# Editing an antibody Fv against the acetyltransferase RibT

The starting design was an antibody Fv that the modelling could not seat with confidence anywhere on its target, the riboflavin biosynthesis acetyltransferase RibT from Pediococcus stilesii. All structures and binding outcomes described here were computed, not measured.

Target sequence: MLVKYSESKKQIAMGLLSMVKEFNTIEVVQLVLGRFSKKNRQIYLERRNGTYIGIVMIILEEDCLVIERMAFIANEETVFNENEIIRSLKSIYPDRRIMGSLKTSAIIERFEMGQVNED

Starting design: VH: QVQLQQSGPEVVKPGASVKMSCKASGYTFTGYNMHWVRQKPGQGLDWIGYIFTKFGTADYDEKFKGKATLTSDTSTSTAYMELSSLRSEDTAVYYCARILHGIFSDFAFAYWGQGTLVTVSS VL: DIVMTQSPDSLAVSLGERVTMNCKSSQSLDEGNSGKSLLAWYQQKPGQSPKLLIYWASTRASGVPDRFSGSGSGTDFTLTISSVQAEDVAVYYCQQDYDGATFGGGTKLEIK

Structure prediction before any mutation:
């Protein structure tokens, strides 16, 4: 389940973001998290059975939602978990088309191909 | 067995600072965050904040920013809280508490220290 | 901030009676459609540290007697003691862990 980010979960979010290779220092992670507080940007945490297993950073546009980045704790970066996050975002933002960034486009393409096959 | 042993009671004057400890045993210290909770005499429970033990960094409830400072020492499995500029209304029992699940979990508190009484009197 | 309100402030009951106490949050604590609500209950006996009784609104913590049960969802939650024992004299606190941690004001249970 996606939980909206809040300041009370800042250190948990930083820990999840530290799984991204480009975010290799605490200072970089703090900077990324601080810059992502603009009004058209949202951060969600994927909570499962009492554990935050992942984080998703999105950009809200007029008629679309761009998934800028996903990160997961070790062994939780799976197609199933990626697809569950996308499904959750579709439920939260039903009137927006979900799009990928340069870093997430393959995830979105895989989800869309699986959607056609499943129904 | 998980145990949280807190430092002994403190009696201090207004304006002083106090630093208390919470020594953890029976589990991997960096695998679980450590929280702090205040209970004023005859009153309920106030969440203060936590130390993210993986990084040694902290988050605080807004009303404790500038009052409390949370640190830890992973080599001794010990969490610390320093309270600054103490006033009589800071007289309370201060508990350390460990979360039920690992460092990426929500804040249900399964294990509690015995509490440290801080008395601020002139 | 999520405000937690407990009622009643205190109650006195006879041994063996069924007791209910209530906790209300200022917003939903439900975790989507998982069937879980992010609500915990604690018992604090006189002179002791708090003890976790219930988490996820209805899951009993390890070692907690079967007479304690939690229920509710959304914004309304209940702790029930099916047959009160003498050792159940305590203050009971609810706590949300949906966003940070916020405790209710407590319900004091006494034996008549």
């Amino acid at each position: 389940m996606l939980v909206k980010y809040s300041e009370s979960k800042k250190q948990i979010a930083m820990g999840l973001l530290s799984m991204v290779k480009e975010f290799n220092t605490i200072e970089v992670v703090q900077l990324v998290l601080g810059r992502f507080s603009k009004k058209n940007r949202q951060i969600y945490l994927e909570r499962r059975n009492g554990t935050y297993i992942g984080i998703v950073m999105i950009i809200l546009e007029e008629d679309c939602l761009v998934i800028e980045r996903m990160a997961f704790i070790a062994n939780e970066e799976t197609v199933f978990n990626e697809n569950e996050i996308i499904r959750s975002l579709k439920s939260i933002y039903p009137d927006r088309r979900i799009m990928g960034s340069l870093k997430t486009s393959a995830i979105i393409e895989r989800f869309e191909m699986g959607q056609v096959n499943e129904d | 067995q998980v145990q949280l042993q807190q430092s002994g009671p403190e009696v201090v004057k207004p304006g002083a600072s106090v630093k208390m400890s919470c020594k953890a045993s029976g589990y991997t210290f960096t695998g679980y965050n450590m929280h702090w909770v205040r209970q004023k005499p005859g009153q309920g429970l106030d969440w203060i904040g936590y130390i993210f033990t993986k990084f040694g960094t902290a988050d605080y409830d807004e009303k404790f920013k500038g009052k409390a400072t949370l640190t830890s020492d992973t080599s001794t499995s010990t969490a610390y809280m320093e309270l600054s500029s103490l006033r009589s209304e800071d007289t309370a029992v201060y508990y350390c508490a460990r979360i039920l699940h690992g460092i990426f979990s929500d804040f249900a508190f399964a294990y509690w220290g015995q509490g440290t009484l801080v008395t601020v009197s002139s | 901030d999520i405000v937690m309100t407990q009622s009643p402030d205190s109650l006195a009951v006879s041994l063996g009676e069924r007791v209910t106490m209530n906790c209300k949050s200022s917003q939903s604590l439900d975790e989507g459609n998982s069937g879980k609500s992010l609500l915990a209950w604690y018992q604090q006996k006189p002179g002791q540290s708090p003890k976790l009784l219930i988490y996820w609104a209805s899951t009993r913590a390890s070692g907690v007697p079967d007479r304690f049960s939690g229920s509710g969802s959304g914004t309304d939650f209940t702790l029930t003691i099916s047959s009160v024992q003498a050792e159940d004299v305590a203050v009971y606190y609810c706590q949300q862990d949906y966003d940070g941690a916020t405790f209710g004001g407590g319900t004091k249970l006494e034996i008549k």

Binder residues carry the label HC (heavy chain) or LC (light chain) and are numbered sequentially along each chain. Unlabelled residues belong to RibT. Each variant was built on, and compared with, the best design so far, termed the incumbent.

## HC D59I

Introduced into the starting design, HC D59I produced a predicted loss in binding. The edit replaced a CDR-H2 carboxylate with a branched hydrocarbon. Neither design had a reliable placement, so no contact could explain the loss.

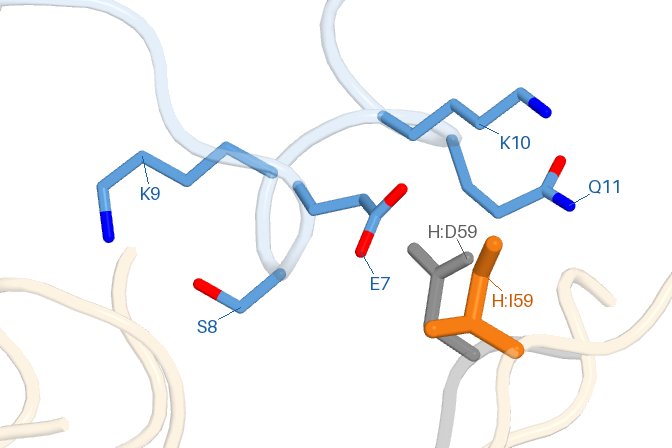
HC D59I near target Glu7 to Gln11, with the old side chain gray, the new one orange and target residues blue. Dashes in these pictures mark polar contacts in a single prediction; the text counts only contacts that most of the models share.

## HC F107L + LC G32Y

With HC F107L + LC G32Y, modelled binding weakened. CDR-H3 lost an aromatic ring, while CDR-L1 gained one in place of a flexible glycine. The Fv's position remained uncertain.

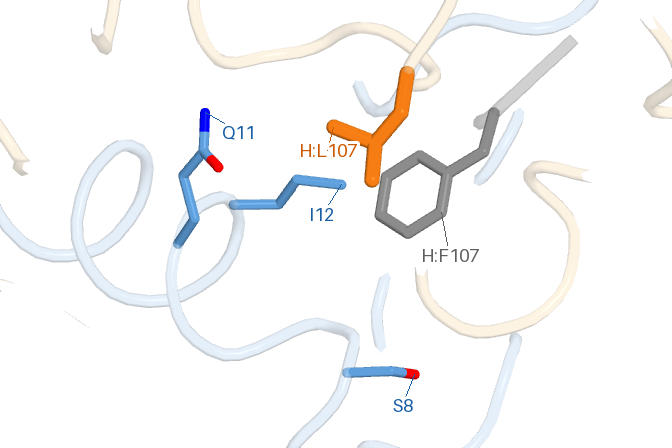
HC F107L with target Ser8, Gln11 and Ile12.

## HC Y50L + HC H101T

Predicted affinity was compromised by HC Y50L + HC H101T. Ring-bearing side chains in CDR-H2 and CDR-H3 gave way to smaller ones, and no dependable interface emerged.

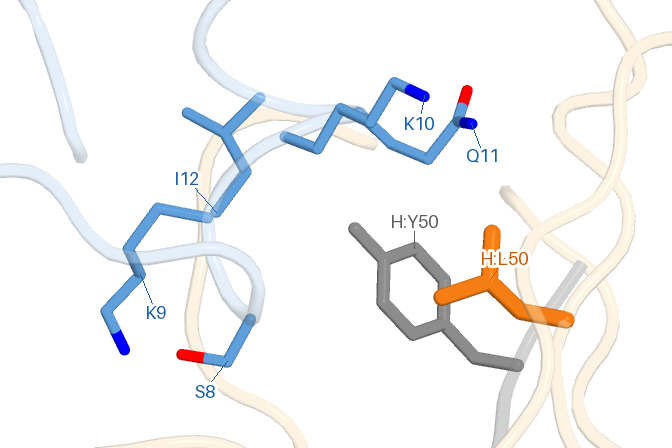
HC Y50L beside target Ser8 to Ile12.

## HC S105T + HC D106E

When the binder took on HC S105T + HC D106E, its expected engagement was impaired. Both CDR-H3 edits added a carbon while keeping the hydroxyl or negative charge, and the binding mode stayed unresolved.

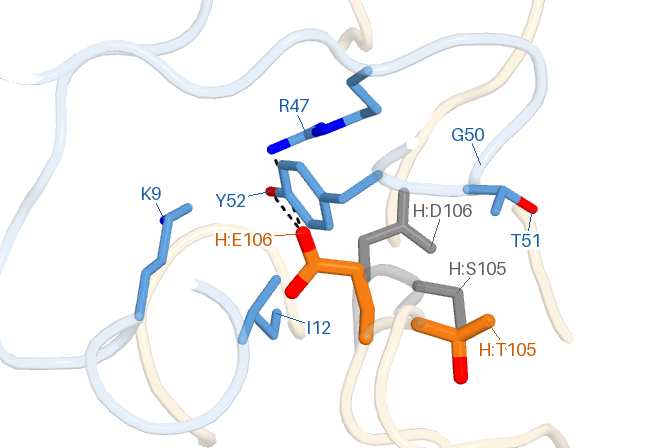
HC S105T + HC D106E with target Arg47, Gly50, Thr51 and Tyr52.

## HC F104R + LC L38P

HC F104R + LC L38P disfavored binding in the prediction. The pair put a positive charge in CDR-H3 and a backbone constraint in CDR-L1, each at the expense of a hydrophobic side chain. No trustworthy contacts were available to interpret.

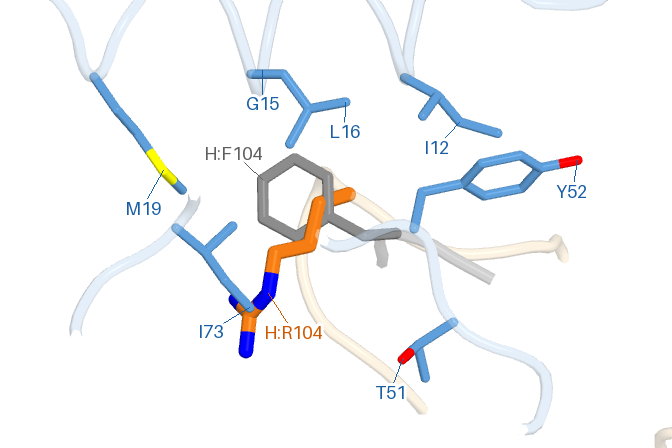
HC F104R with target Gly15, Leu16, Met19 and Ile73.

## HC T57S + HC S105Y

HC T57S + HC S105Y was predicted to bind more loosely than the incumbent. Removing a methyl from CDR-H2 and adding a bulky phenol to CDR-H3 left the docking ambiguous.

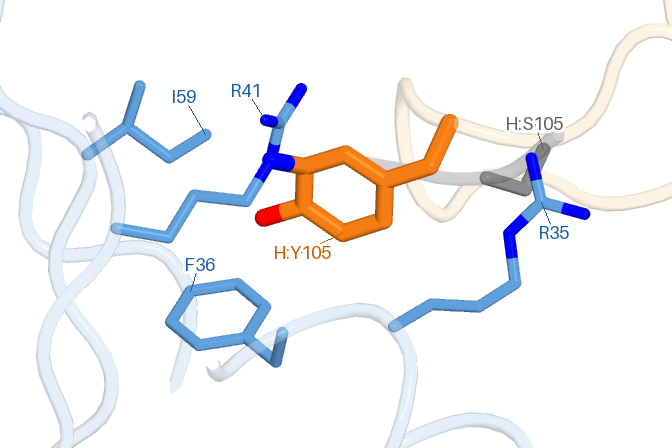
HC S105Y with target Arg35, Phe36, Arg41 and Ile59, the old binder overlaid on the new pose.

## HC D59F + HC D106R

Introduced into the incumbent, HC D59F + HC D106R produced a computed loss in binding. Exchanging the CDR-H2 acid for an aromatic ring and reversing the CDR-H3 charge yielded no settled orientation.

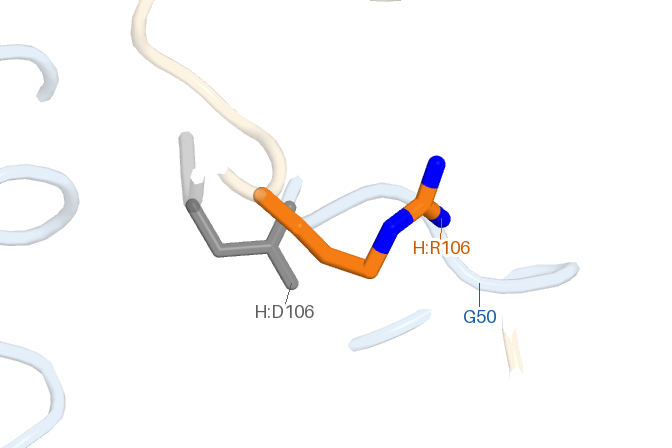
HC D106R near target Gly50, the old binder overlaid on the new pose.

## HC Y50F + HC I103W

With HC Y50F + HC I103W, predicted binding weakened. CDR-H2 lost a hydroxyl and CDR-H3 gained a large indole, but the Fv still lacked a defined site.

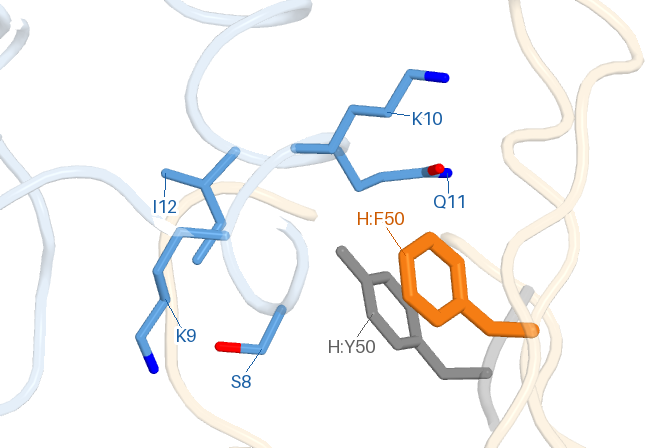
HC Y50F beside target Ser8 to Ile12.

## HC A58S + HC D106V

Predicted affinity was greatly improved by HC A58S + HC D106V, and this variant became the incumbent. The previously unplaced Fv now docked with confidence. In CDR-H2, the backbone of HC Ser58 hydrogen-bonded to Gln11 on a target helix. In CDR-H3, HC Val106 lay against Gly50 and Tyr52 and formed a main-chain hydrogen bond with the Gly50 backbone.

A glycine and an aromatic ring offer a plausible seat for a small hydrophobic group, although this comparison alone could not divide the credit between the edits.

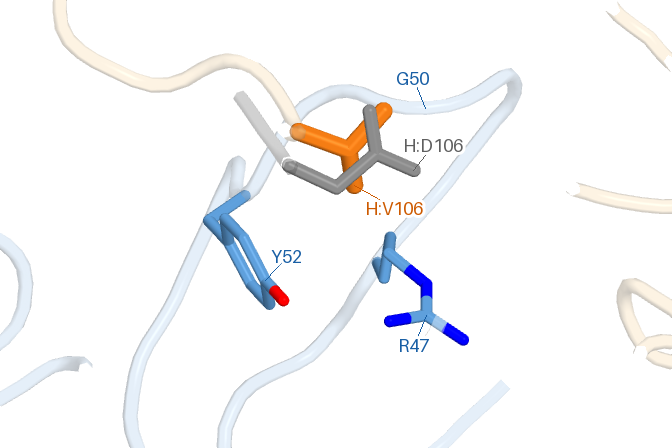
HC D106V with target Arg47, Gly50 and Tyr52.

## HC Y50P + HC S105A

When the binder took on HC Y50P + HC S105A, its expected engagement was severely impaired. HC Tyr50 had hydrogen-bonded to the Ser8 backbone and rested against Gln11 and Ile12, whereas HC Ser105 had only grazed Ile12 and Gly50 to Tyr52. The variant could no longer be placed reliably. Proline lacks tyrosine's reach and hydroxyl and may distort the backbone, making it the likelier cause, though it was not tested alone.

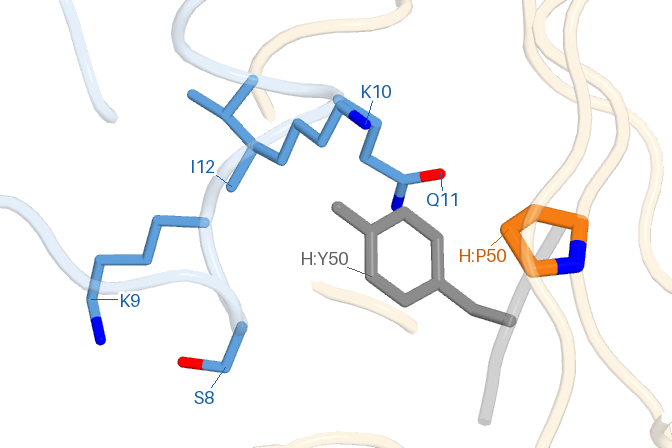
HC Y50P beside target Ser8 to Ile12.

## LC D99E

LC D99E, within CDR-L3, strongly disfavored predicted binding. LC Asp99 had formed a salt bridge with Lys9 in a target loop, and with glutamate the defined binding mode disappeared. Since the charge was unchanged, this site probably depended on the shorter side chain to position its carboxylate.

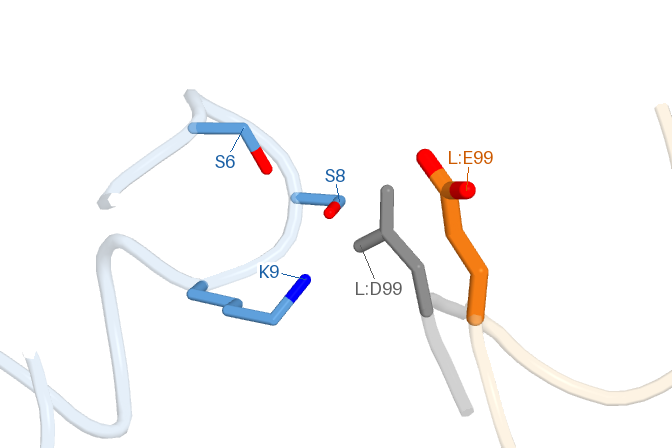
LC D99E with target Ser6, Ser8 and Lys9.

## HC K54L

HC K54L was predicted to bind more tightly than the incumbent and replaced it. HC Lys54, in CDR-H2, had only brushed the helical residues Ser18 and Met19, and leucine made no persistent target contact.

The interface shifted elsewhere. HC Val106 gained contact with Arg47, and LC Leu38 with Gly50. HC Tyr50 lost its hydrogen bond to Ser8, while HC Thr57 and HC Asp59 lost their packing against Gln11 and Ser8, respectively. Removing an unpaired charge may have eased this rearrangement, but the contacts gave no direct explanation.

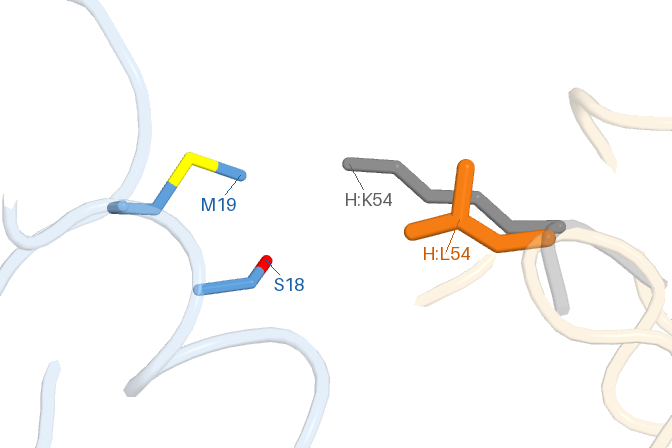
HC K54L near target Ser18 and Met19.

## HC Y50F + HC D59E

Introduced into the incumbent, HC Y50F + HC D59E produced a large predicted loss in binding. HC Tyr50 had leaned on Gln11, and HC Asp59 had lain at the fringe of Glu7, Ser8 and Gln11. After both CDR-H2 edits, the Fv's placement became uncertain. The incumbent already lacked the tyrosine's bond to Ser8, so losing that bond could not account for the result.

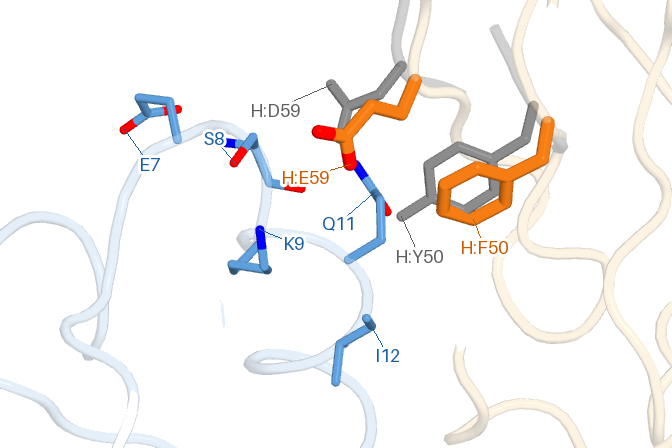
HC Y50F + HC D59E with target Glu7, Ser8, Lys9, Gln11 and Ile12.

## HC V106D

With HC V106D, modelled binding weakened sharply. Valine had nestled against Arg47, Gly50 and Tyr52. The restored aspartate kept the packing and backbone bond at Gly50, formed a salt bridge with Arg47 and hydrogen-bonded to Tyr52. It gave up the packing against those last two residues, and LC Leu38 lost contact with Gly50.

This reversal isolated the value of valine. The new polar bonds probably failed to repay the cost of stripping water from a carboxylate and losing nonpolar contact.

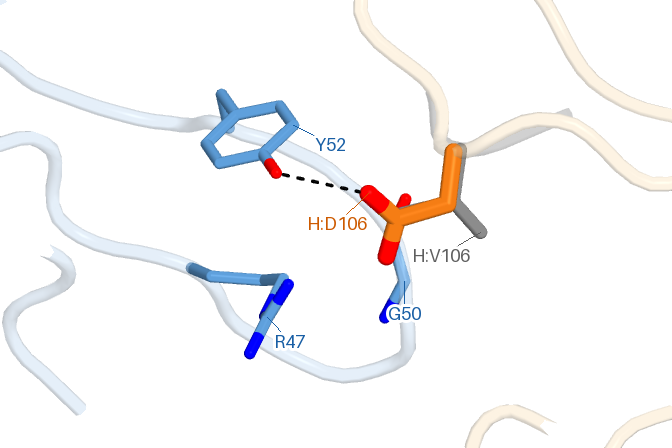
HC V106D with target Arg47, Gly50 and Tyr52.

## HC D59E + HC V106I

Predicted affinity was compromised by HC D59E + HC V106I. Unlike the peripheral aspartate, HC Glu59 hydrogen-bonded to and lay against Gln11, and LC Glu31 gained contact with Met1. However, HC Ile106 touched only Tyr52, without valine's Arg47 and Gly50 contacts or its backbone bond. The extra carbon may have pushed CDR-H3 away from the target loop, although the edits were not separated.

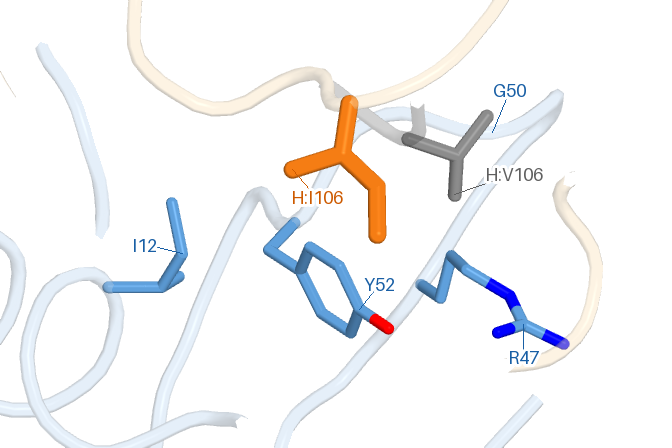
HC V106I with target Ile12, Arg47, Gly50 and Tyr52.

## LC D97N + LC Y98F

When the binder took on LC D97N + LC Y98F, its expected engagement was enhanced, and the variant became the incumbent. LC position 97, in CDR-L3, had no lasting target contact before or after. LC Phe98 kept the tyrosine's Met1 contact and the hydrogen bond from its backbone to Arg47, and now also lay against Arg47. In CDR-L1, LC Glu31 gained packing with Met1 and Arg48, and LC Asn33 with Met1, while HC Val106 lost its Arg47 contact.

Shedding a charge and a hydroxyl may have let the light chain settle closer to these strand residues, but neither edit could be credited alone.

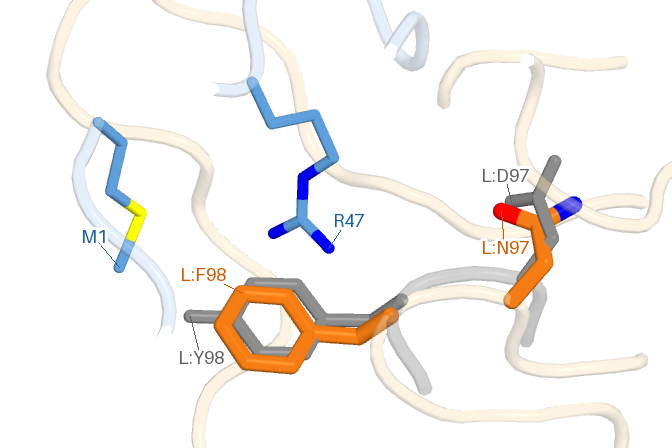
LC D97N + LC Y98F with target Met1 and Arg47.

## LC W56T

LC W56T, within CDR-L2, disfavored predicted binding and was not retained. The tryptophan had rested against Asn49, whereas threonine made no stable contact. LC Glu31 also lost its packing against Arg48, and LC Asn33 lost both its Met1 contact and its hydrogen bond to the Arg47 backbone. The broad indole therefore appeared to help seat the neighboring CDR-L1.

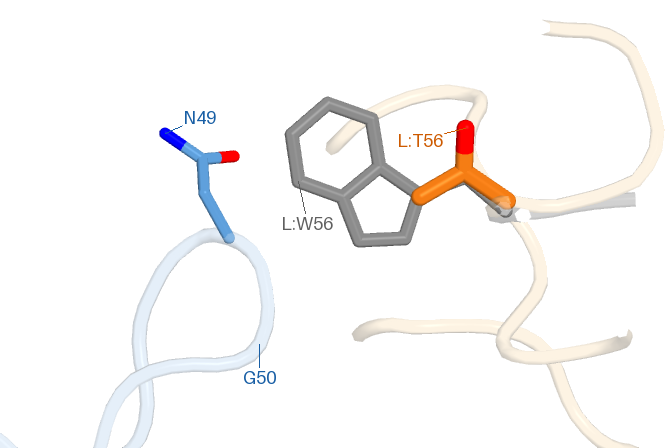
LC W56T with target Asn49 and Gly50.

## The final design

The best design carried HC K54L + HC A58S + HC D106V + LC D97N + LC Y98F. It had a confidently modelled interface and was predicted to bind far better than the starting design.

Final sequences: VH: QVQLQQSGPEVVKPGASVKMSCKASGYTFTGYNMHWVRQKPGQGLDWIGYIFTLFGTSDYDEKFKGKATLTSDTSTSTAYMELSSLRSEDTAVYYCARILHGIFSVFAFAYWGQGTLVTVSS VL: DIVMTQSPDSLAVSLGERVTMNCKSSQSLDEGNSGKSLLAWYQQKPGQSPKLLIYWASTRASGVPDRFSGSGSGTDFTLTISSVQAEDVAVYYCQQNFDGATFGGGTKLEIK

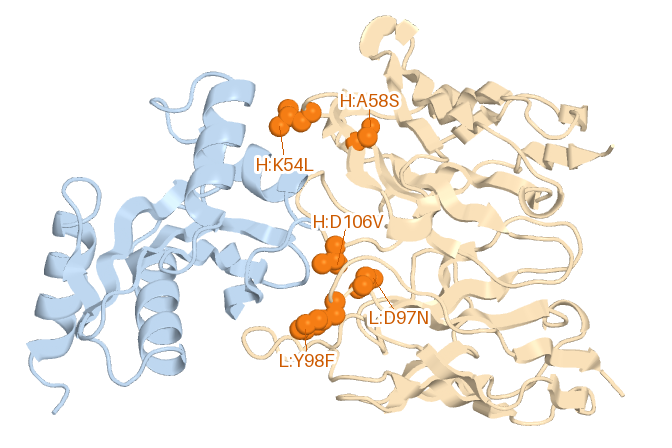
The final complex, with the target pale blue, the binder pale orange and side chains that differ from the start as orange spheres.

## What the predictions favored against RibT

On the helical face, the predictions favored aromatic side chains. HC Tyr50, HC Phe52 and HC Phe55 together covered Gln11, Ile12, Met14, Gly15 and Ile26, supported by a hydrogen bond from HC Thr57 to Gln11. HC Phe104 lay against Gly15, Leu16, Met19 and Ile73. These roles rested mainly on the modelled structure, since none of these positions was edited alone.

From Arg47 to Tyr52, the predictions favored close backbone pairing. HC Phe104 and HC Val106 bonded to the main chain of Tyr52 and Gly50, and the small, polar HC Ser105 bonded to Thr51. HC position 106 was best served by compact, nonpolar valine. On the light chain, LC Trp56 supplied a large ring at Asn49, LC Leu38 and LC Phe98 supplied hydrophobic cover around Arg47, and LC Glu31 and LC Asn33 added hydrogen bonds to the target backbone. Acids suited two sites, with LC Glu31 pairing with Arg47 and the short LC Asp99 with Lys9.

The changes to avoid, by prediction, were lengthening LC Asp99, shrinking LC Trp56 to threonine and placing aspartate at HC position 106, even though it formed a salt bridge. Leucine was preferred to lysine at HC position 54. Every variant that altered HC Tyr50 or HC Asp59 also fared worse, though nearly always alongside a second edit.